The target is a Mov34/MPN/PAD-1 family protein from Clostridium, or possibly one domain of it: MSITIDLENKKIKIEDSVINLMNSYKQVHEEDCEAGGILIGRENIDTGNVIIEYATEPCKKDKRERNYFHRKDKKHIEVYNNLYKKHNSIYAYIGEWHTHPEDYPTYSYIDINNWRRITRINSDKKKIYYHVIVGNKDLRIWEYNVKQIKRVY

The starting design is a minibinder of 64 residues: MKLKITKKEKEKMLESLFSLIEILLDKAEENGDEEFFKNPKNNSIFKRISTMIEALEDMEEVEE

A model of the two together, with the target as the first chain:
């Protein structure tokens, strides 16, 4: 099932294919490592509406541990670039996702520091990124920009 | 029993807590991020702030 989030002046939708992909990486066994990737979709600049239609998967060069995921493989960006080029530049980088081994996930200092770094690279300081953490019983979503973090799901 | 808060109060409190997060991250940056948070005291401060944010986000919004 897709997720639709009604915010004050905008809507955020995550397609069911993306949710299913992310949930397929749940760390249900003790030996399972964290997984993650980037989120790709369409953003209406005028309304702020977002549709998340793709997520990349862990790649060979990524660093994966029980409690840690670091996206290192260039394939993630190659997937984004191919979608951008193929679809007449309508797709944007929306944010990142990863799993946590706990049932009800929350961000660590590592997570929020990484989100802060991503925001600082972008010259548009009003740009909002969406970050998903998938736990074993819950999936949570945050908005992050230069000035705030806000849980939206 | 669920605590209640107006939207404006919730936004003001969240803004304050986020500013504390930003101060903590600035200090971590000054001291090498990884080394700073290896100190359990600093990690505990982060966790306490994030717990307060979660509690506040879970509060029911009431109309003014």
């Amino acid at each position: 099932m897709s997720i639709t989030i009604d915010l004050e002046n905008k809507k955020i939708k995550i397609e069911d294919s993306v949710i299913n992909l992310m949930n397929s990486y749940k760390q249900v066994h003790e030996e399972d490592c964290e997984a993650g990737g980037i989120l790709i979709g369409r953003e209406n600049i005028d309304t702020g509406n977002v549709i998340i239609e793709y997520a990349t998967e862990p790649c060979k060069k990524d660093k994966r541990e029980r409690n840690y995921f670091h996206r290192k493989d260039k394939k993630h960006i190659e997937v984004y670039n191919n979608l951008y080029k193929k679809h007449n530049s309508i797709y944007a980088y929306i944010g990142e996702w990863h799993t946590h081994p706990e049932d009800y996930p929350t961000y660590s200092y590592i997570d929020i520091n990484n989100w802060r770094r991503i925001t600082r690279i972008n010259s548009d300081k009003k740009k909002i990124y969406y970050h998903v953490i998938v736990g074993n019983k819950d999936l949570r979503i945050w908005e992050y920009n230069v000035k705030q973090i806000k849980r939206v799901y | 029993m669920k605590l209640k808060i107006t939207k404006k109060e919730k936004e003001k409190m969240l803004e304050s807590l986020f500013s504390l997060i930003e101060i903590l991250l600035d200090k971590a940056e000054e001291n090498g991020d990884e080394e700073f948070f290896k100190n359990p005291k600093n990690n505990s401060i982060f966790k306490r702030i994030s717990t307060m944010i979660e509690a506040l986000e879970d509060m029911e919004e009431v109309e003014e």

All structures and effects of sequence changes described here are computed, not measured.

The site combines a nonpolar and aromatic surface, around the target's Tyr109 and Ile112, with a positively charged patch at its Arg116 and Arg120. The binder's first helix sets Leu25 against the nonpolar surface and directs Glu22, Asp26 and Glu29 toward the arginines. Its second and third helices meet the target's Tyr109, and the third also reaches a target strand at Arg151. The starting design is the initial lead.

The first mutant changes phenylalanine 36 to arginine, and the predicted result is impaired binding. The binder's Phe36, in the second helix, has no consistent contact with the target, yet the mutant cannot be placed reliably on the site. Contacts do not explain the loss, though the ring may support the binder's own fold.

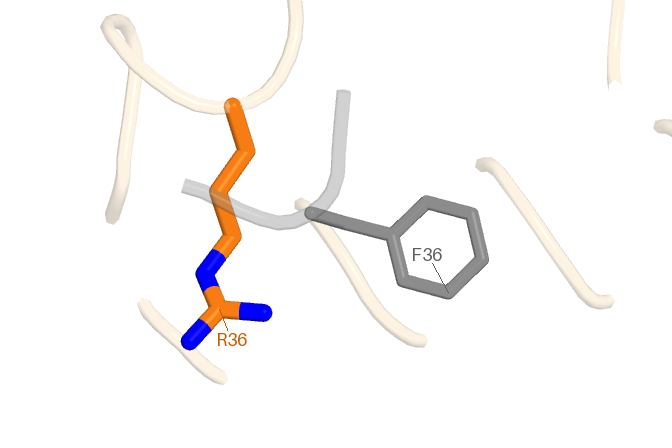
Phenylalanine 36 to arginine, with the old side chain gray and the new one orange; target residues, blue in close-ups, are too distant to appear here. In every panel, a dashed line is a polar contact in that particular model; the text follows the consensus of the predictions, so the two can differ.

Relative to the current lead, glutamate 22 to arginine seems to leave modelled complex formation unaffected. This first-helix position keeps a backbone hydrogen bond to the target's Arg116, but trades a salt bridge with that residue and a hydrogen bond to target Tyr144 for a bond to the backbone of target Lys147. The binder's Asp26 also loses its salt bridge to target Arg120. The new bond may offset these losses, and the lead stands.

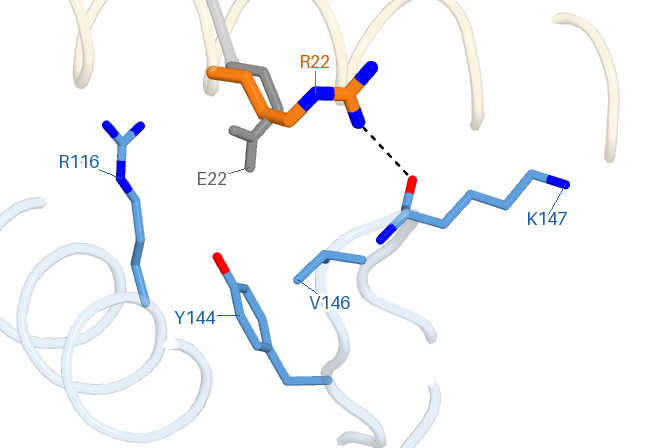
Glutamate 22 to arginine, with the target's Arg116, Tyr144, Val146 and Lys147.

With asparagine 43 changed to lysine, predicted binding appears unaffected. Either side chain at this third-helix position only grazes the target's Tyr109, and the added charge finds no partner.

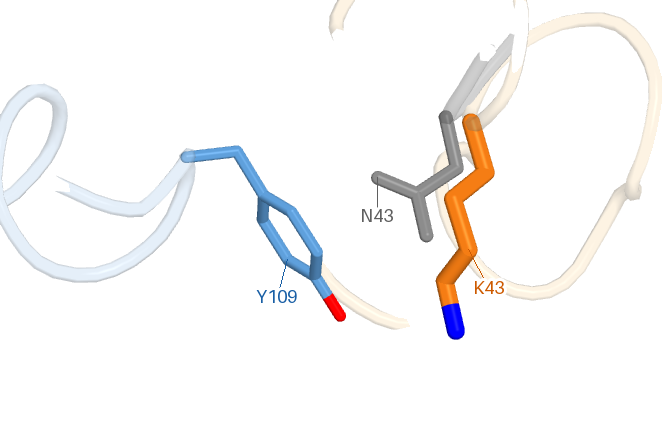
Asparagine 43 to lysine, beside the target's Tyr109.

The change of phenylalanine 46 to serine is predicted to hurt badly. From the third helix, the binder's Phe46 rests against the target's Tyr107, Ser108, Tyr109 and Ile112, whereas the mutant has no dependable binding arrangement. A polar hydroxyl may be a poor match for this largely nonpolar surface, and the change is dropped.

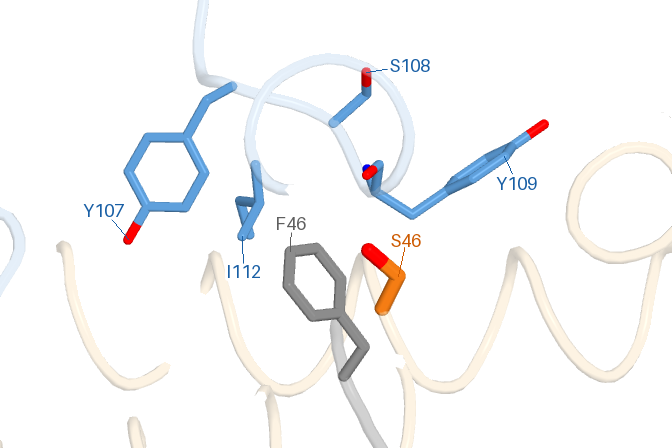
Phenylalanine 46 to serine, with the target's Tyr107, Ser108, Tyr109 and Ile112.

Computed binding for aspartate 58 to glutamine is likely about equal to that of the current lead. Neither residue keeps up a contact with the target from this third-helix position, so removing the charge breaks no evident interaction.

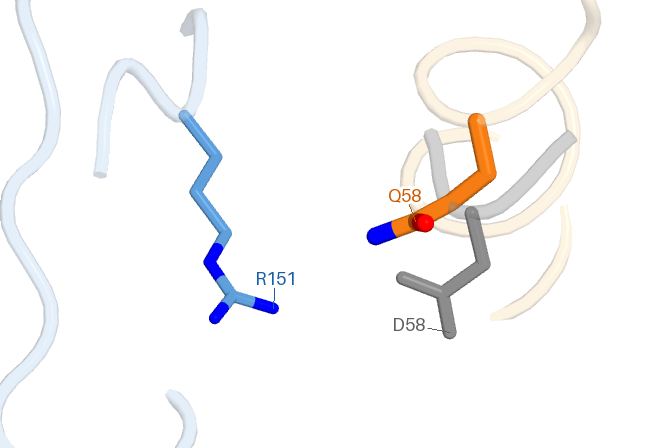
Aspartate 58 to glutamine, near the target's Arg151.

Changing glutamate 57 to tyrosine is expected to make the binder neither tighter nor looser. The glutamate, in the third helix, hydrogen bonds to the target backbone at Arg151. Tyrosine bonds to that backbone at Ile149 instead and lies against target Lys150 and Arg151, while the binder's Glu54 gains bonds to target Tyr107 and Trp142. These extra contacts bring no clear advantage, and the change is not kept.

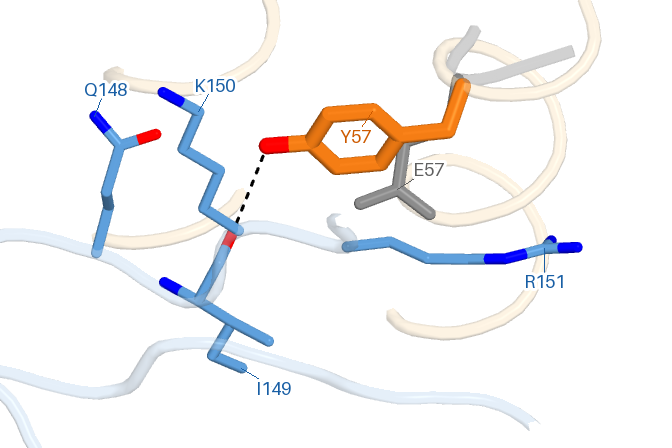
Glutamate 57 to tyrosine, along the target's Gln148, Ile149, Lys150 and Arg151.

Another mutant changes glutamate 54 to glutamine, with no net effect on predicted binding. A hydrogen bond from this third-helix position to the target's Thr106 fades to a glancing contact. Elsewhere, the binder's Asp33 gains a salt bridge with target Arg117, which may compensate.

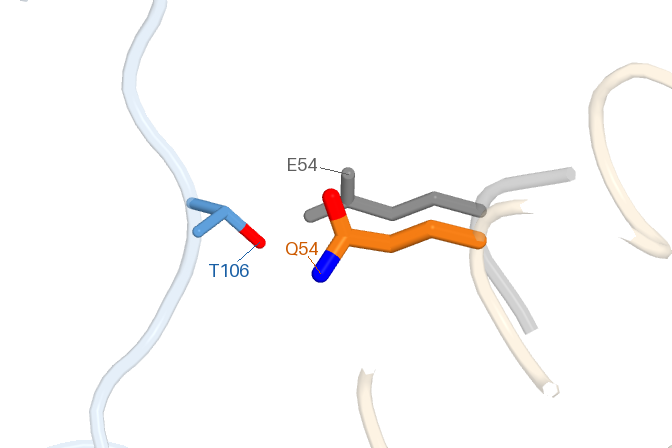
Glutamate 54 to glutamine, beside the target's Thr106.

Compared with the current lead, leucine 25 to glutamate seems to disfavor modelled complex formation. The leucine nestles against the target's Ile112, Asn113 and Arg116, while the mutant's placement is uncertain. A nearby arginine probably cannot repay the cost of putting a carboxylate where a hydrocarbon packs. The starting design remains the lead.

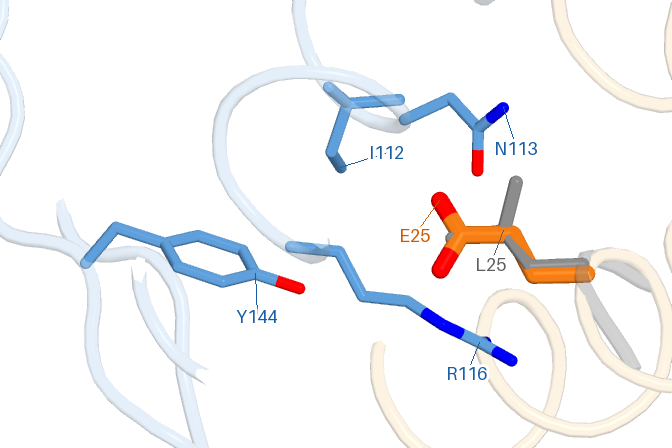
Leucine 25 to glutamate, laid onto the earlier design's pose, with the target's Ile112, Asn113, Arg116 and Tyr144.

With glutamate 22 changed to asparagine, predicted binding appears enhanced. Asparagine retains the backbone hydrogen bond to the target's Arg116 but gives up the salt bridge and the bond to target Tyr144. Those losses do not explain the gain, although a short, neutral amide may fit here more easily than a long, charged glutamate or arginine. This mutant becomes the current lead.

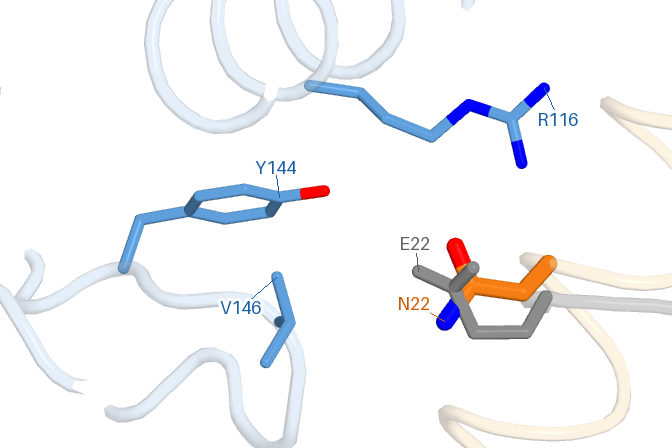
Glutamate 22 to asparagine, with the target's Arg116, Tyr144 and Val146.

The change of glutamate 34 to phenylalanine seems to do nothing for computed binding. The glutamate, in the second helix, has no lasting target contact, and the ring merely brushes the target's Tyr109. The binder's Glu54 gains a hydrogen bond to target Thr106 as its Asp33 loses one to target Asn113. The lead keeps its glutamate.

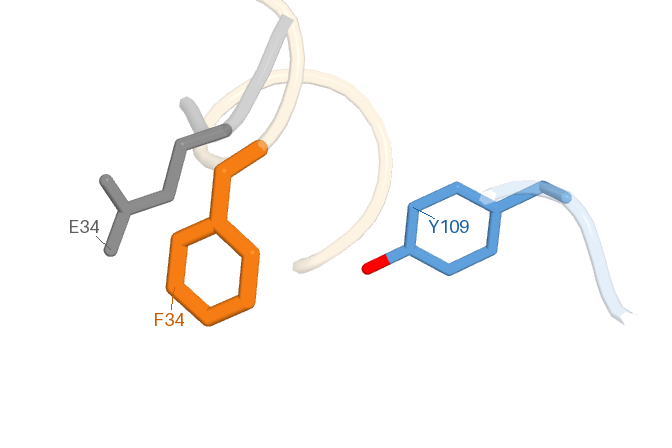
Glutamate 34 to phenylalanine, near the target's Tyr109.

Predicted binding for asparagine 22 to histidine is likely worse than that of the current lead. The ring leans on the target's Arg116 and hydrogen bonds to its Tyr144, but the backbone bond to Arg116 disappears. Histidine, like glutamate and arginine, is larger than asparagine, which again suggests that a compact side chain suits this position. The binder retains Asn22.

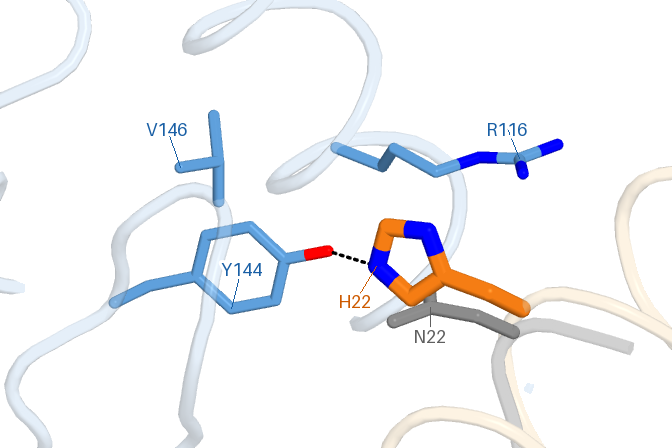
Asparagine 22 to histidine, with the target's Arg116, Tyr144 and Val146.

Changing aspartate 26 to tryptophan is expected to give a much looser binder. The aspartate, in the first helix, forms salt bridges with the target's Arg116 and Arg120, and no well-defined complex emerges once it is replaced. Lost charge, added bulk or both could be responsible. The change is discarded.

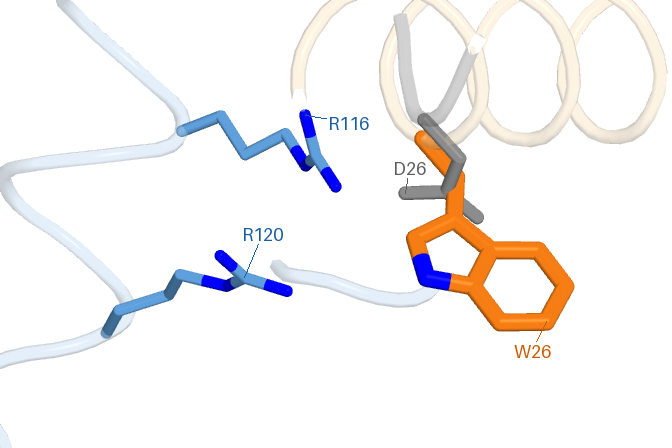
Aspartate 26 to tryptophan, with the target's Arg116 and Arg120.

The next mutant changes glutamate 35 to proline, and no net effect on binding is predicted. Neither residue engages the target steadily. Proline often disrupts helices, but may be tolerated here because it falls near the start of the second helix.

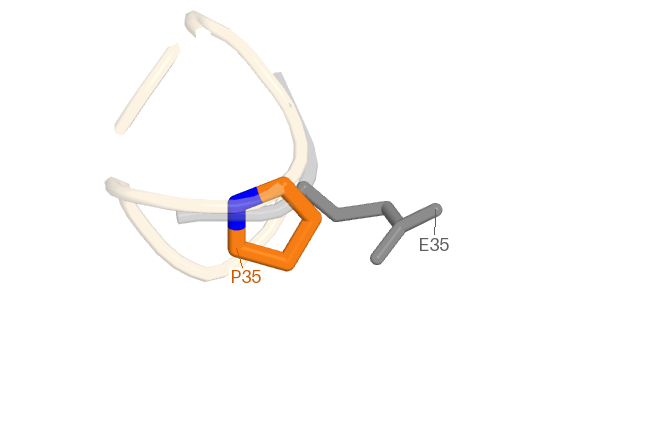
Glutamate 35 to proline, with no target residue near enough to draw.

Relative to the current lead, glutamate 57 to aspartate seems to favor modelled complex formation. The shorter side chain rests against the target's Arg151 instead of bonding to its backbone, and the binder's neighboring Asp58 gains a salt bridge with that arginine. Since tyrosine also packs here without benefit, the gain may come from a compact acid that lets this ion pair form. The binder carries Asp57 forward alongside Asn22.

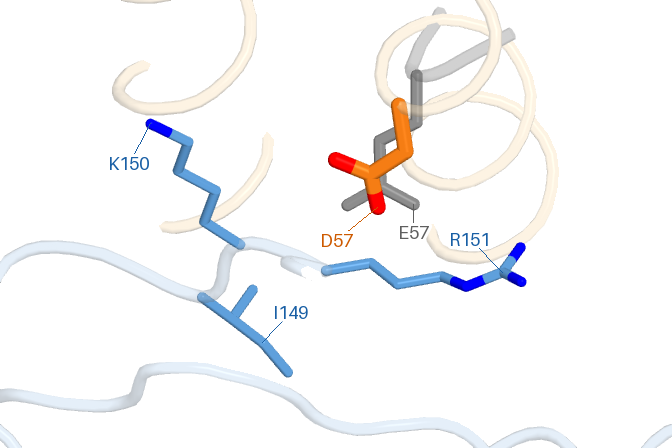
Glutamate 57 to aspartate, with the target's Ile149, Lys150 and Arg151.

When glutamate 34 is changed to phenylalanine in this new lead, predicted binding appears unaffected. Both side chains now make only marginal contact with the target's Tyr109, so the position seems too peripheral for a ring to matter. The change is again set aside.

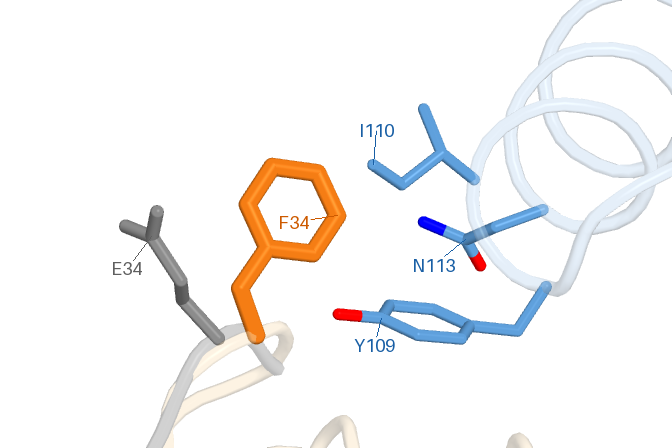
Glutamate 34 to phenylalanine, with the target's Tyr109, Ile110 and Asn113.

The change of phenylalanine 46 to alanine is predicted to help. Where the ring spans the target's Tyr107, Ser108, Tyr109 and Ile112, the methyl group touches only Tyr109. New hydrogen bonds join binder Asn43 to target Tyr109, binder Glu11 to target Gln148, and binder Asn22 to the backbone of target Val146. Asn22 releases target Arg116, and the binder's Asp26 and Asp58 lose their respective salt bridges to target Arg120 and Arg151.

Such scattered differences suggest that removing the ring lets the binder settle differently. Serine is also small, so its poor showing may reflect its polarity or lower helix propensity, although it was tested before positions 22 and 57 changed. The alanine mutant becomes the current lead.

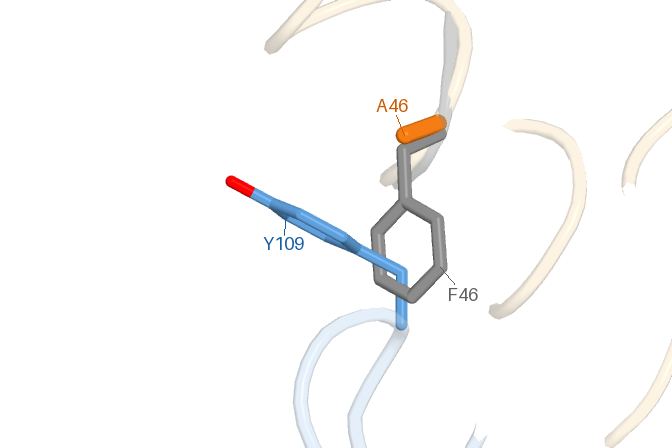
Phenylalanine 46 to alanine, with the old binder laid onto the new pose beside the target's Tyr109.

The best design overall combines Asn22, Ala46 and Asp57, and is predicted to bind far better than the starting design: MKLKITKKEKEKMLESLFSLINILLDKAEENGDEEFFKNPKNNSIAKRISTMIEALDDMEEVEE

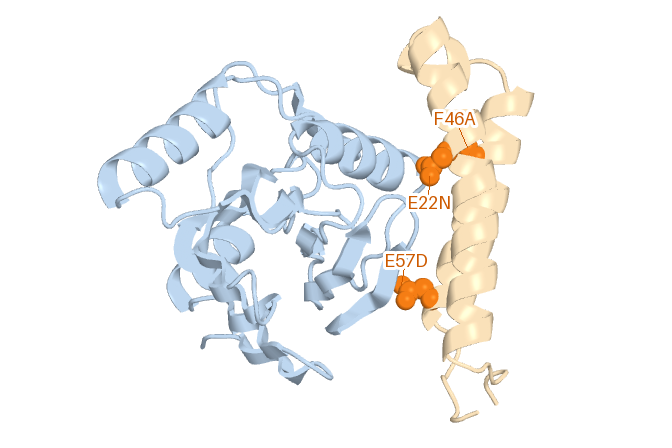
The whole final complex, with the target pale blue, the binder pale orange and the side chains that differ from the start as orange spheres.

For this target, the predictions favor acidic side chains facing the arginine patch. In the confidently modelled final complex, the binder's Asp26 pairs with target Arg116, its Glu29 with target Arg116 and Arg120, and its Asp33 with target Arg117. Nonpolar packing accompanies these pairs, with binder Leu25 against target Asn113 and Arg116, binder Phe18 along the target stretch from Tyr144 to Ile149, and binder Phe37 on target Tyr109. Of these binder positions, only 25 and 26 are tested by mutants.

The predictions also favor compact residues at three binder positions: a neutral amide at 22, alanine at 46 against the target's Tyr109, and a short acid at 57, which in the final complex hydrogen bonds to the target's Tyr107, Trp142 and Arg151 backbone. They disfavor histidine at binder position 22, glutamate at 25, tryptophan at 26, serine at 46 and arginine at 36, even though the last of these lies outside the contact surface. The changes tried at positions 34, 35, 43, 54 and 58 make little predicted difference, and added contacts alone are a poor guide to improvement.